Researcher: The target is an HSF-type DNA-binding domain-containing protein from Brassicaceae, possibly just one domain of it: MLQFNSDLYGVLEDPSLESIISWSKSNKSFVIWDPKELIDRGILAQYCYQDLPMLFRFLRLHGFTKVKGSRHLEFGHKKYFARGHPELMEKLQLEVAEKIKKKA

The binder is a nanobody, numbered sequentially rather than by an antibody scheme: DVQLVESGGGLVHPGGSLRLSCAASGRTESIYNMGWFRQAPGKDREFVAAIFWDDGGTYYADSVQGRFTISRDNDKNSVYLQMNSLKPEDTAVYYCAARVLRVDGNYLLYALYWGRGTQVTVSS

Co-folded model of the target and the binder:
Amino acid sequence: MLQFNSDLYGVLEDPSLESIISWSKSNKSFVIWDPKELIDRGILAQYCYQDLPMLFRFLRLHGFTKVKGSRHLEFGHKKYFARGHPELMEKLQLEVAEKIKKKA
Amino acid sequence: DVQLVESGGGLVHPGGSLRLSCAASGRTESIYNMGWFRQAPGKDREFVAAIFWDDGGTYYADSVQGRFTISRDNDKNSVYLQMNSLKPEDTAVYYCAARVLRVDGNYLLYALYWGRGTQVTVSS
């Protein structure tokens, strides 16, 4: 079983990946600093599988959007995403689960 | 929970065409997208093309853009890869894959299922 919440937080908290992907200074968004290296090293590969546009689509499914006005490739969530608050992603997960139920 | 069976591989001359098929069976109601990946000997598996079940949106690797077309048949839970203008570098085992997003209680289940693969050889 794969769990996106756990995988994303694990990647963002991994200091060895900081030059590739990390939390932003606001702690309410994350930045992809090096998209090529993210793909080449297979980071989050089960959700994007060597295709960056598919990762962006997967992020949008989960309600992540590009941060307006940022000069970086930066993604945040309106309601349920902040560093130190992994419990918020339970609400994010419930929101996505309702979308999936409705597609049937 | 999902089984994938590829067909349509074979030997073809450069410039030729092949059409791959992939039939999905089992618990197919949770399929989020299906796609094709390939692996040449001694190389890592690479993305080729994908199609999304909700809106039919398609995505292609740069190396196949304009030559390959992915499509689906909702009635048969099948995807197809039309491969035109084939080149020797397209030689690989082609794998069908399905990504599943399913709800189990309050949890999201993310899974990726693979077929057994079908050989495509482009050679003089």

Where does it sit?

Modeller: On a mostly helical surface. Its framework and CDR2 cover the target's Y49-to-R57 stretch, while CDR3 reaches target M1, F58, H62 and the helix spanning Q93 to K101. All structures and binding effects here are computed, not measured.

Researcher: What does Y107D+L109F do in the binder's CDR3?

Modeller: It is predicted to be neutral, so the starting design remains the running best. Y107 only grazes target Q93 and L109 rests against target M1; neither replacement keeps a steady contact.

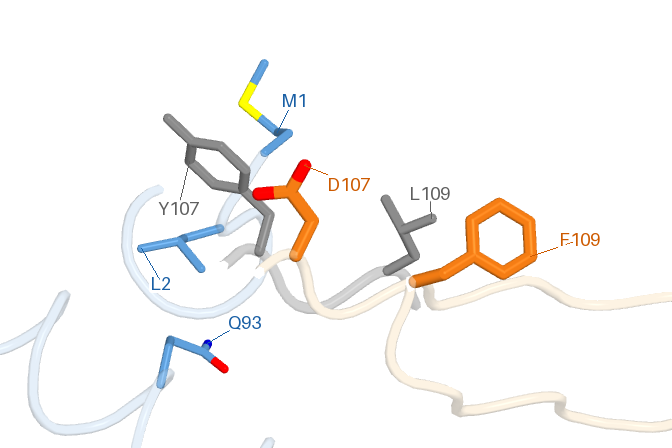
Y107D+L109F near target M1, L2 and Q93, with old side chains gray, new ones orange and target residues blue. In every panel, a dashed line is a polar contact in that particular model; the text counts only contacts that most of the models share.

Researcher: And Y32I+N106F, in CDR1 and CDR3?

Modeller: The modelled interface deteriorates. Y32 lies against target L61 and N106 against target L94, but the mutant has no reliable placement, leaving the cause unclear.

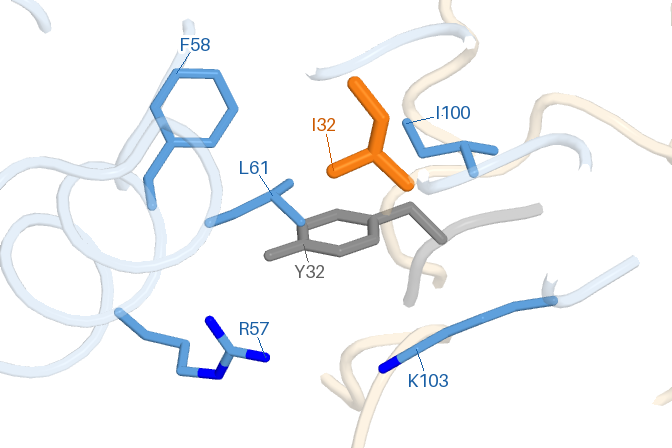
Y32I near target R57, F58, L61, I100 and K103.

Researcher: What about A97I, at the base of CDR3?

Modeller: It is predicted to be advantageous and becomes the running best. Alanine makes no steady target contact, whereas isoleucine reaches target Y49. Covering that ring with a larger hydrophobic side chain probably outweighs binder L108 losing target Q93.

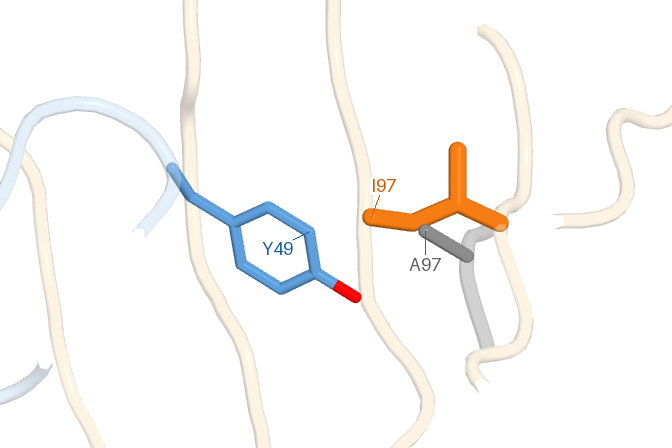
A97I beside target Y49.

Researcher: How does Y107H+L108P fare in CDR3?

Modeller: It outperforms in silico, and both mutations carry forward. Y107 skims target M1 and E90; histidine nestles against target M1 and hydrogen-bonds to Q93. Proline keeps leucine's contacts with target V96 and A97, adds Q93, and may stiffen the loop. Binder Y110 also gains a hydrogen bond to target H62. The credit belongs to the pair.

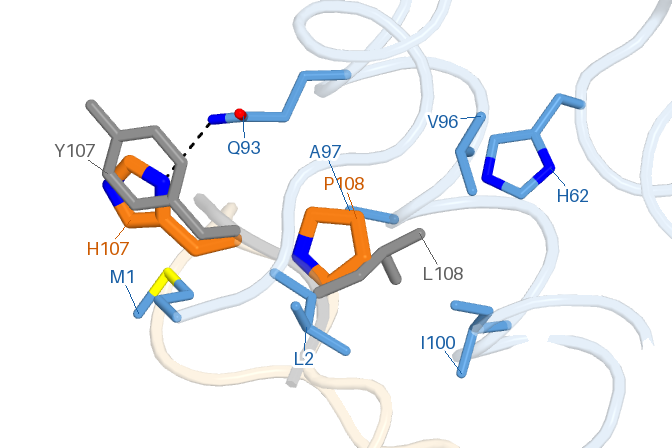
Y107H+L108P among target M1, L2, H62, Q93, V96, A97 and I100.

Researcher: And Y59F+Y110D, in CDR2 and CDR3?

Modeller: It is predicted to be severely damaging. F59 retains tyrosine's packing but cannot hydrogen-bond to target R57. D110 loses the ring's fit against target F58 and H62, and the binder shifts. A short, charged side chain plausibly suits that aromatic patch poorly, though either mutation could contribute.

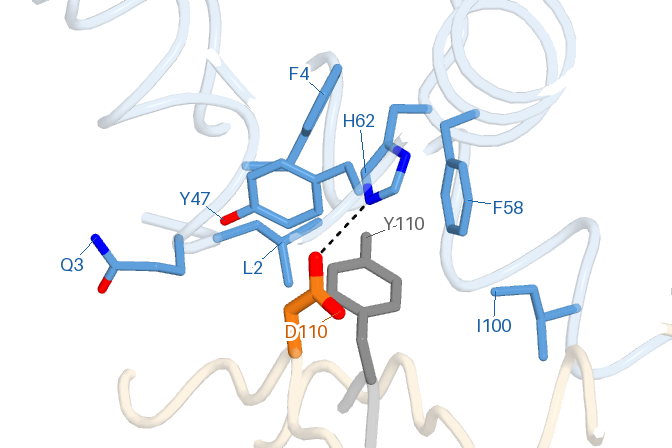
Y110D near target L2, Q3, F4, Y47, F58, H62 and I100.

Researcher: What happens with R102P+H107Y in CDR3?

Modeller: The modelled interface deteriorates sharply. In the running best, R102 brushes target I100 and H107 bonds to target Q93; the mutant cannot be placed with confidence. Earlier designs accommodate Y107, so the new proline may distort the loop, but it is not tested alone.

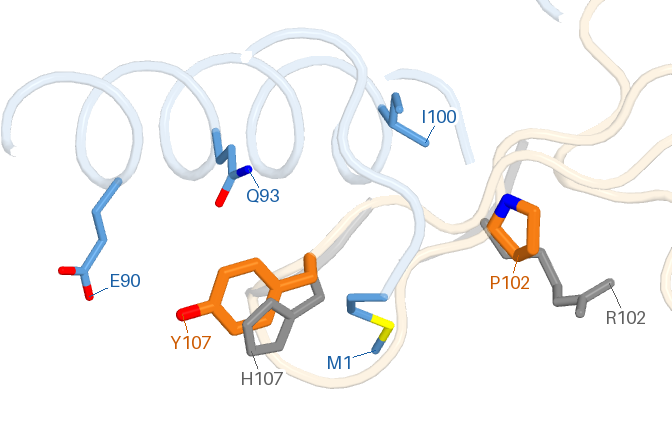
R102P+H107Y near target M1, E90, Q93 and I100.

Researcher: And I97M+L109I, also in CDR3?

Modeller: That mutant underperforms in silico. Methionine still meets target Y49, and position 109 still only grazes target M1. However, binder N33 and A50 lose their packing against Y49, and A50 also loses target M54. Branched isoleucine at 97 may support that cluster better.

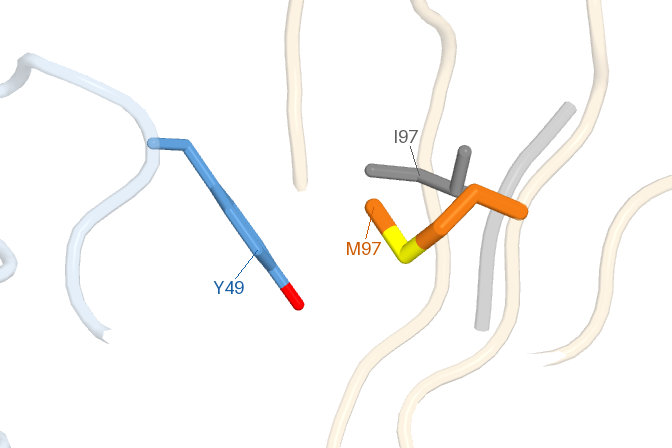
I97M beside target Y49.

Researcher: What about L109W alone?

Modeller: It is predicted to be deleterious. Tryptophan lies more fully against target M1 than leucine does, and binder Y32 gains target L61, so the contacts do not explain the decline.

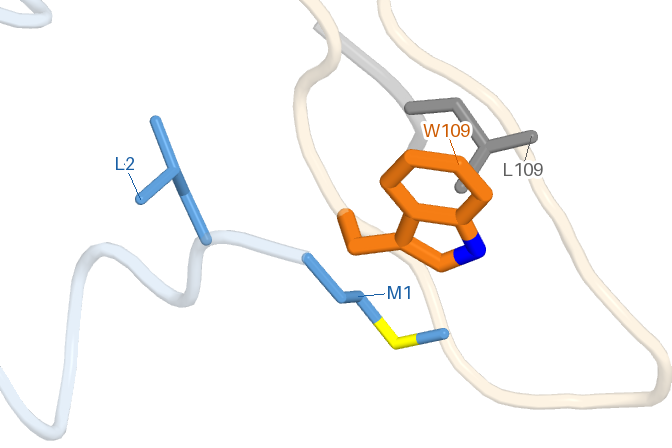
L109W beside target M1 and L2.

Researcher: How about R99A+L101W in CDR3?

Modeller: The modelled interface improves, making this the running best. Alanine gives up arginine's hydrogen bond to the target Q46 backbone and just brushes Y49. Tryptophan keeps leucine's contact with target I100 and adds F58, L61 and H62, while binder H107 switches its hydrogen bond from target Q93 to E90. Broader hydrophobic coverage could help, but so could removing the bulky arginine.

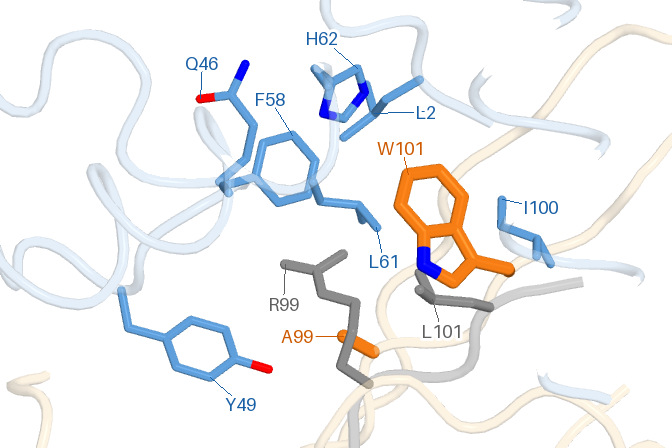
R99A+L101W among target L2, Q46, Y49, F58, L61, H62 and I100.

Researcher: And F52L+P108K, in CDR2 and CDR3?

Modeller: It underperforms badly in silico, with no dependable binding arrangement. F52 normally covers target M54 and R57, and P108 meets target Q93, V96 and A97. Losing the aromatic face or putting a charge against that helix could each be costly.

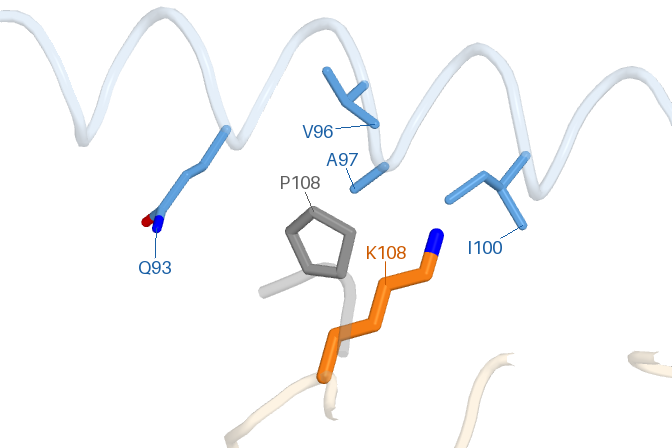
P108K overlaid on the earlier design's pose, with target Q93, V96, A97 and I100.

Researcher: What does F52E+A111V do in those loops?

Modeller: The pair is predicted to be highly deleterious, and its placement is uncertain. A111 has only a glancing contact with target M1. Glutamate might pair with target R57, but would probably replace F52 poorly against the hydrophobic target M54.

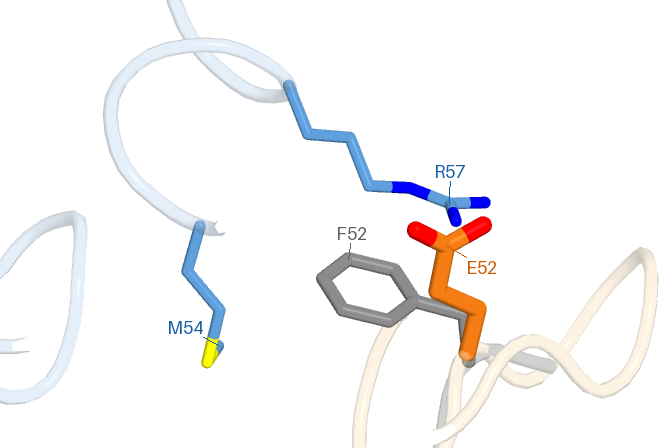
F52E overlaid on the earlier design's pose, with target M54 and R57.

Researcher: And A98V+W101D in CDR3?

Modeller: The prediction is that it is damaging. Position 98 skims target Y49 either way. D101 keeps target I100 but loses F58, L61 and H62. It forms a salt bridge with target K103 while binder D54 loses its own, so it seemingly sacrifices hydrophobic coverage for no extra charge pairing.

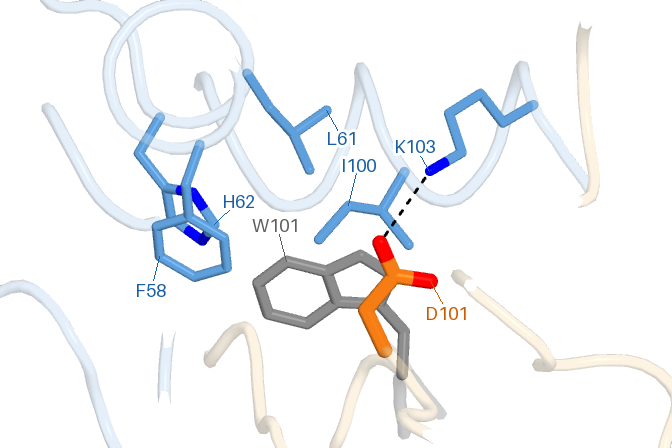
W101D near target F58, L61, H62, I100 and K103.

Researcher: What about D54Q+W101L, in CDR2 and CDR3?

Modeller: This mutant outperforms in silico and becomes the running best. Q54 trades salt bridges with target R57 and K103 for simple contact with K103. The restored leucine leaves target F58, L61 and H62 and lies along V96, A97 and I100. Binder Y110 gains target F4, while binder Y59 loses its hydrogen bond to target R57. The gain may come from repacking; tryptophan is evidently dispensable here.

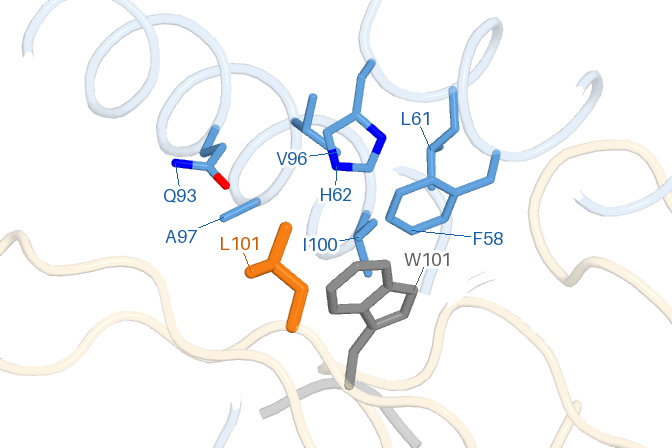
W101L among target F58, L61, H62, Q93, V96, A97 and I100.

Researcher: And D55F in CDR2?

Modeller: The modelled interface deteriorates drastically, leaving no trustworthy pose. D55 forms salt bridges with target R57 and R60, which phenylalanine cannot do. As the only mutation, it suggests that this charge pairing anchors CDR2.

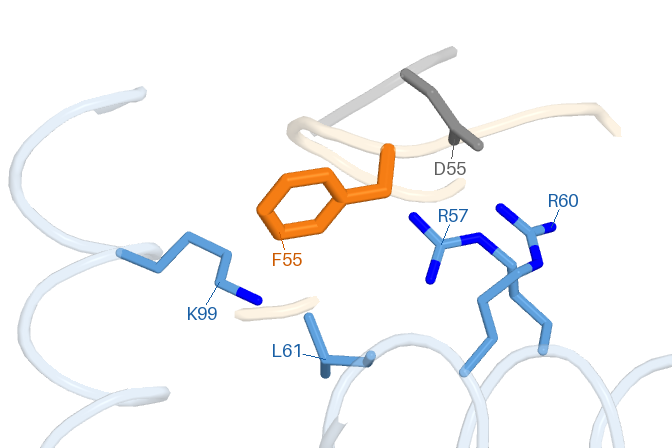
D55F overlaid on the earlier design's pose, with target R57, R60, L61 and K99.

Researcher: How does A99G+Y110A fare in CDR3?

Modeller: It is predicted to be very damaging, and the binder finds no convincing position. A99 hardly reaches target Y49, but Y110 sits among target L2, F4, Y47 and F58 and hydrogen-bonds to H62, Q93 and the L2 backbone. Alanine would leave that pocket largely empty, and glycine may also loosen the loop.

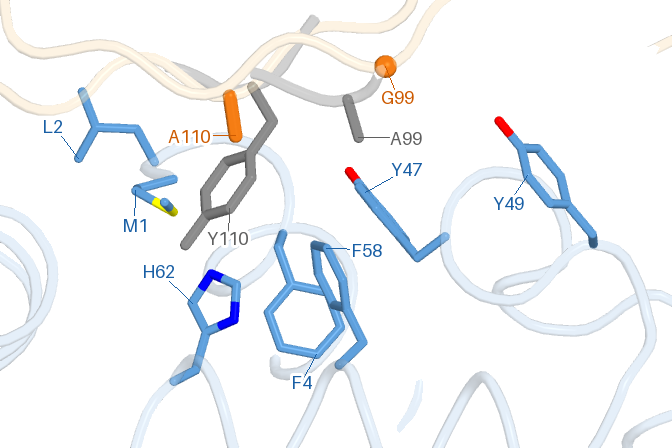
A99G+Y110A near target M1, L2, F4, Y47, Y49, F58 and H62.

Researcher: And S30W+F52L, in CDR1 and CDR2?

Modeller: It underperforms in silico. Where serine grazes target I100, tryptophan rests on I100 and A104. But L52 keeps only target R57, losing M54, and the binder shifts. That again hints that position 52 prefers a ring.

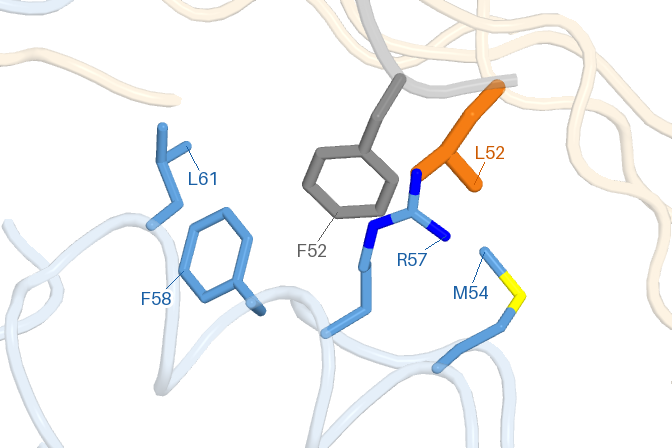
F52L near target M54, R57, F58 and L61.

Researcher: Which design is best overall?

Modeller: The one carrying D54Q+A97I+R99A+Y107H+L108P, which far outperforms the start in silico and has a confidently predicted interface: DVQLVESGGGLVHPGGSLRLSCAASGRTESIYNMGWFRQAPGKDREFVAAIFWQDGGTYYADSVQGRFTISRDNDKNSVYLQMNSLKPEDTAVYYCIAAVLRVDGNHPLYALYWGRGTQVTVSS

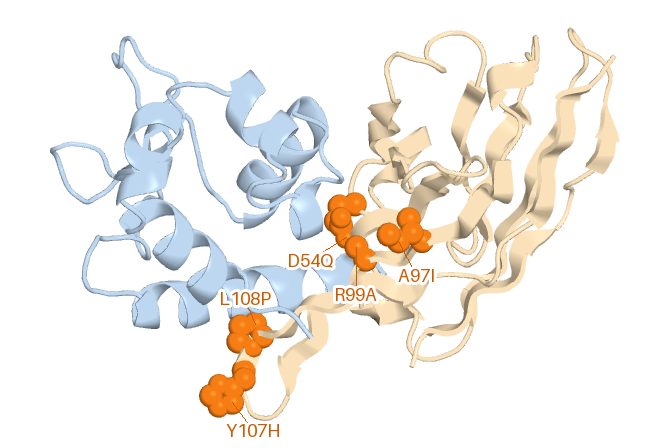
The final complex, with the target pale blue, the binder pale orange and side chains that differ from the start as orange spheres.

Researcher: So what does this target want from a binder?

Modeller: The predictions favor hydrophobic cover for target Y49, from binder I97 alongside framework F37 and F47; an aromatic at binder 52 over target M54; and an acid at binder 55 facing target R57 and R60. They favor tyrosine at binder 110, filling the pocket around target F58 and H62, and nonpolar residues at binder 101 and 108 along the target's Q93-to-I100 helix. Binder Q54, A99 and H107 fit, though each arrives with another mutation.

Avoid removing the acid at binder 55 or adding tryptophan at 109. On the evidence of paired mutations, also avoid losing the rings at 52 and 110, putting charges at 101 or 108, or placing proline at 102.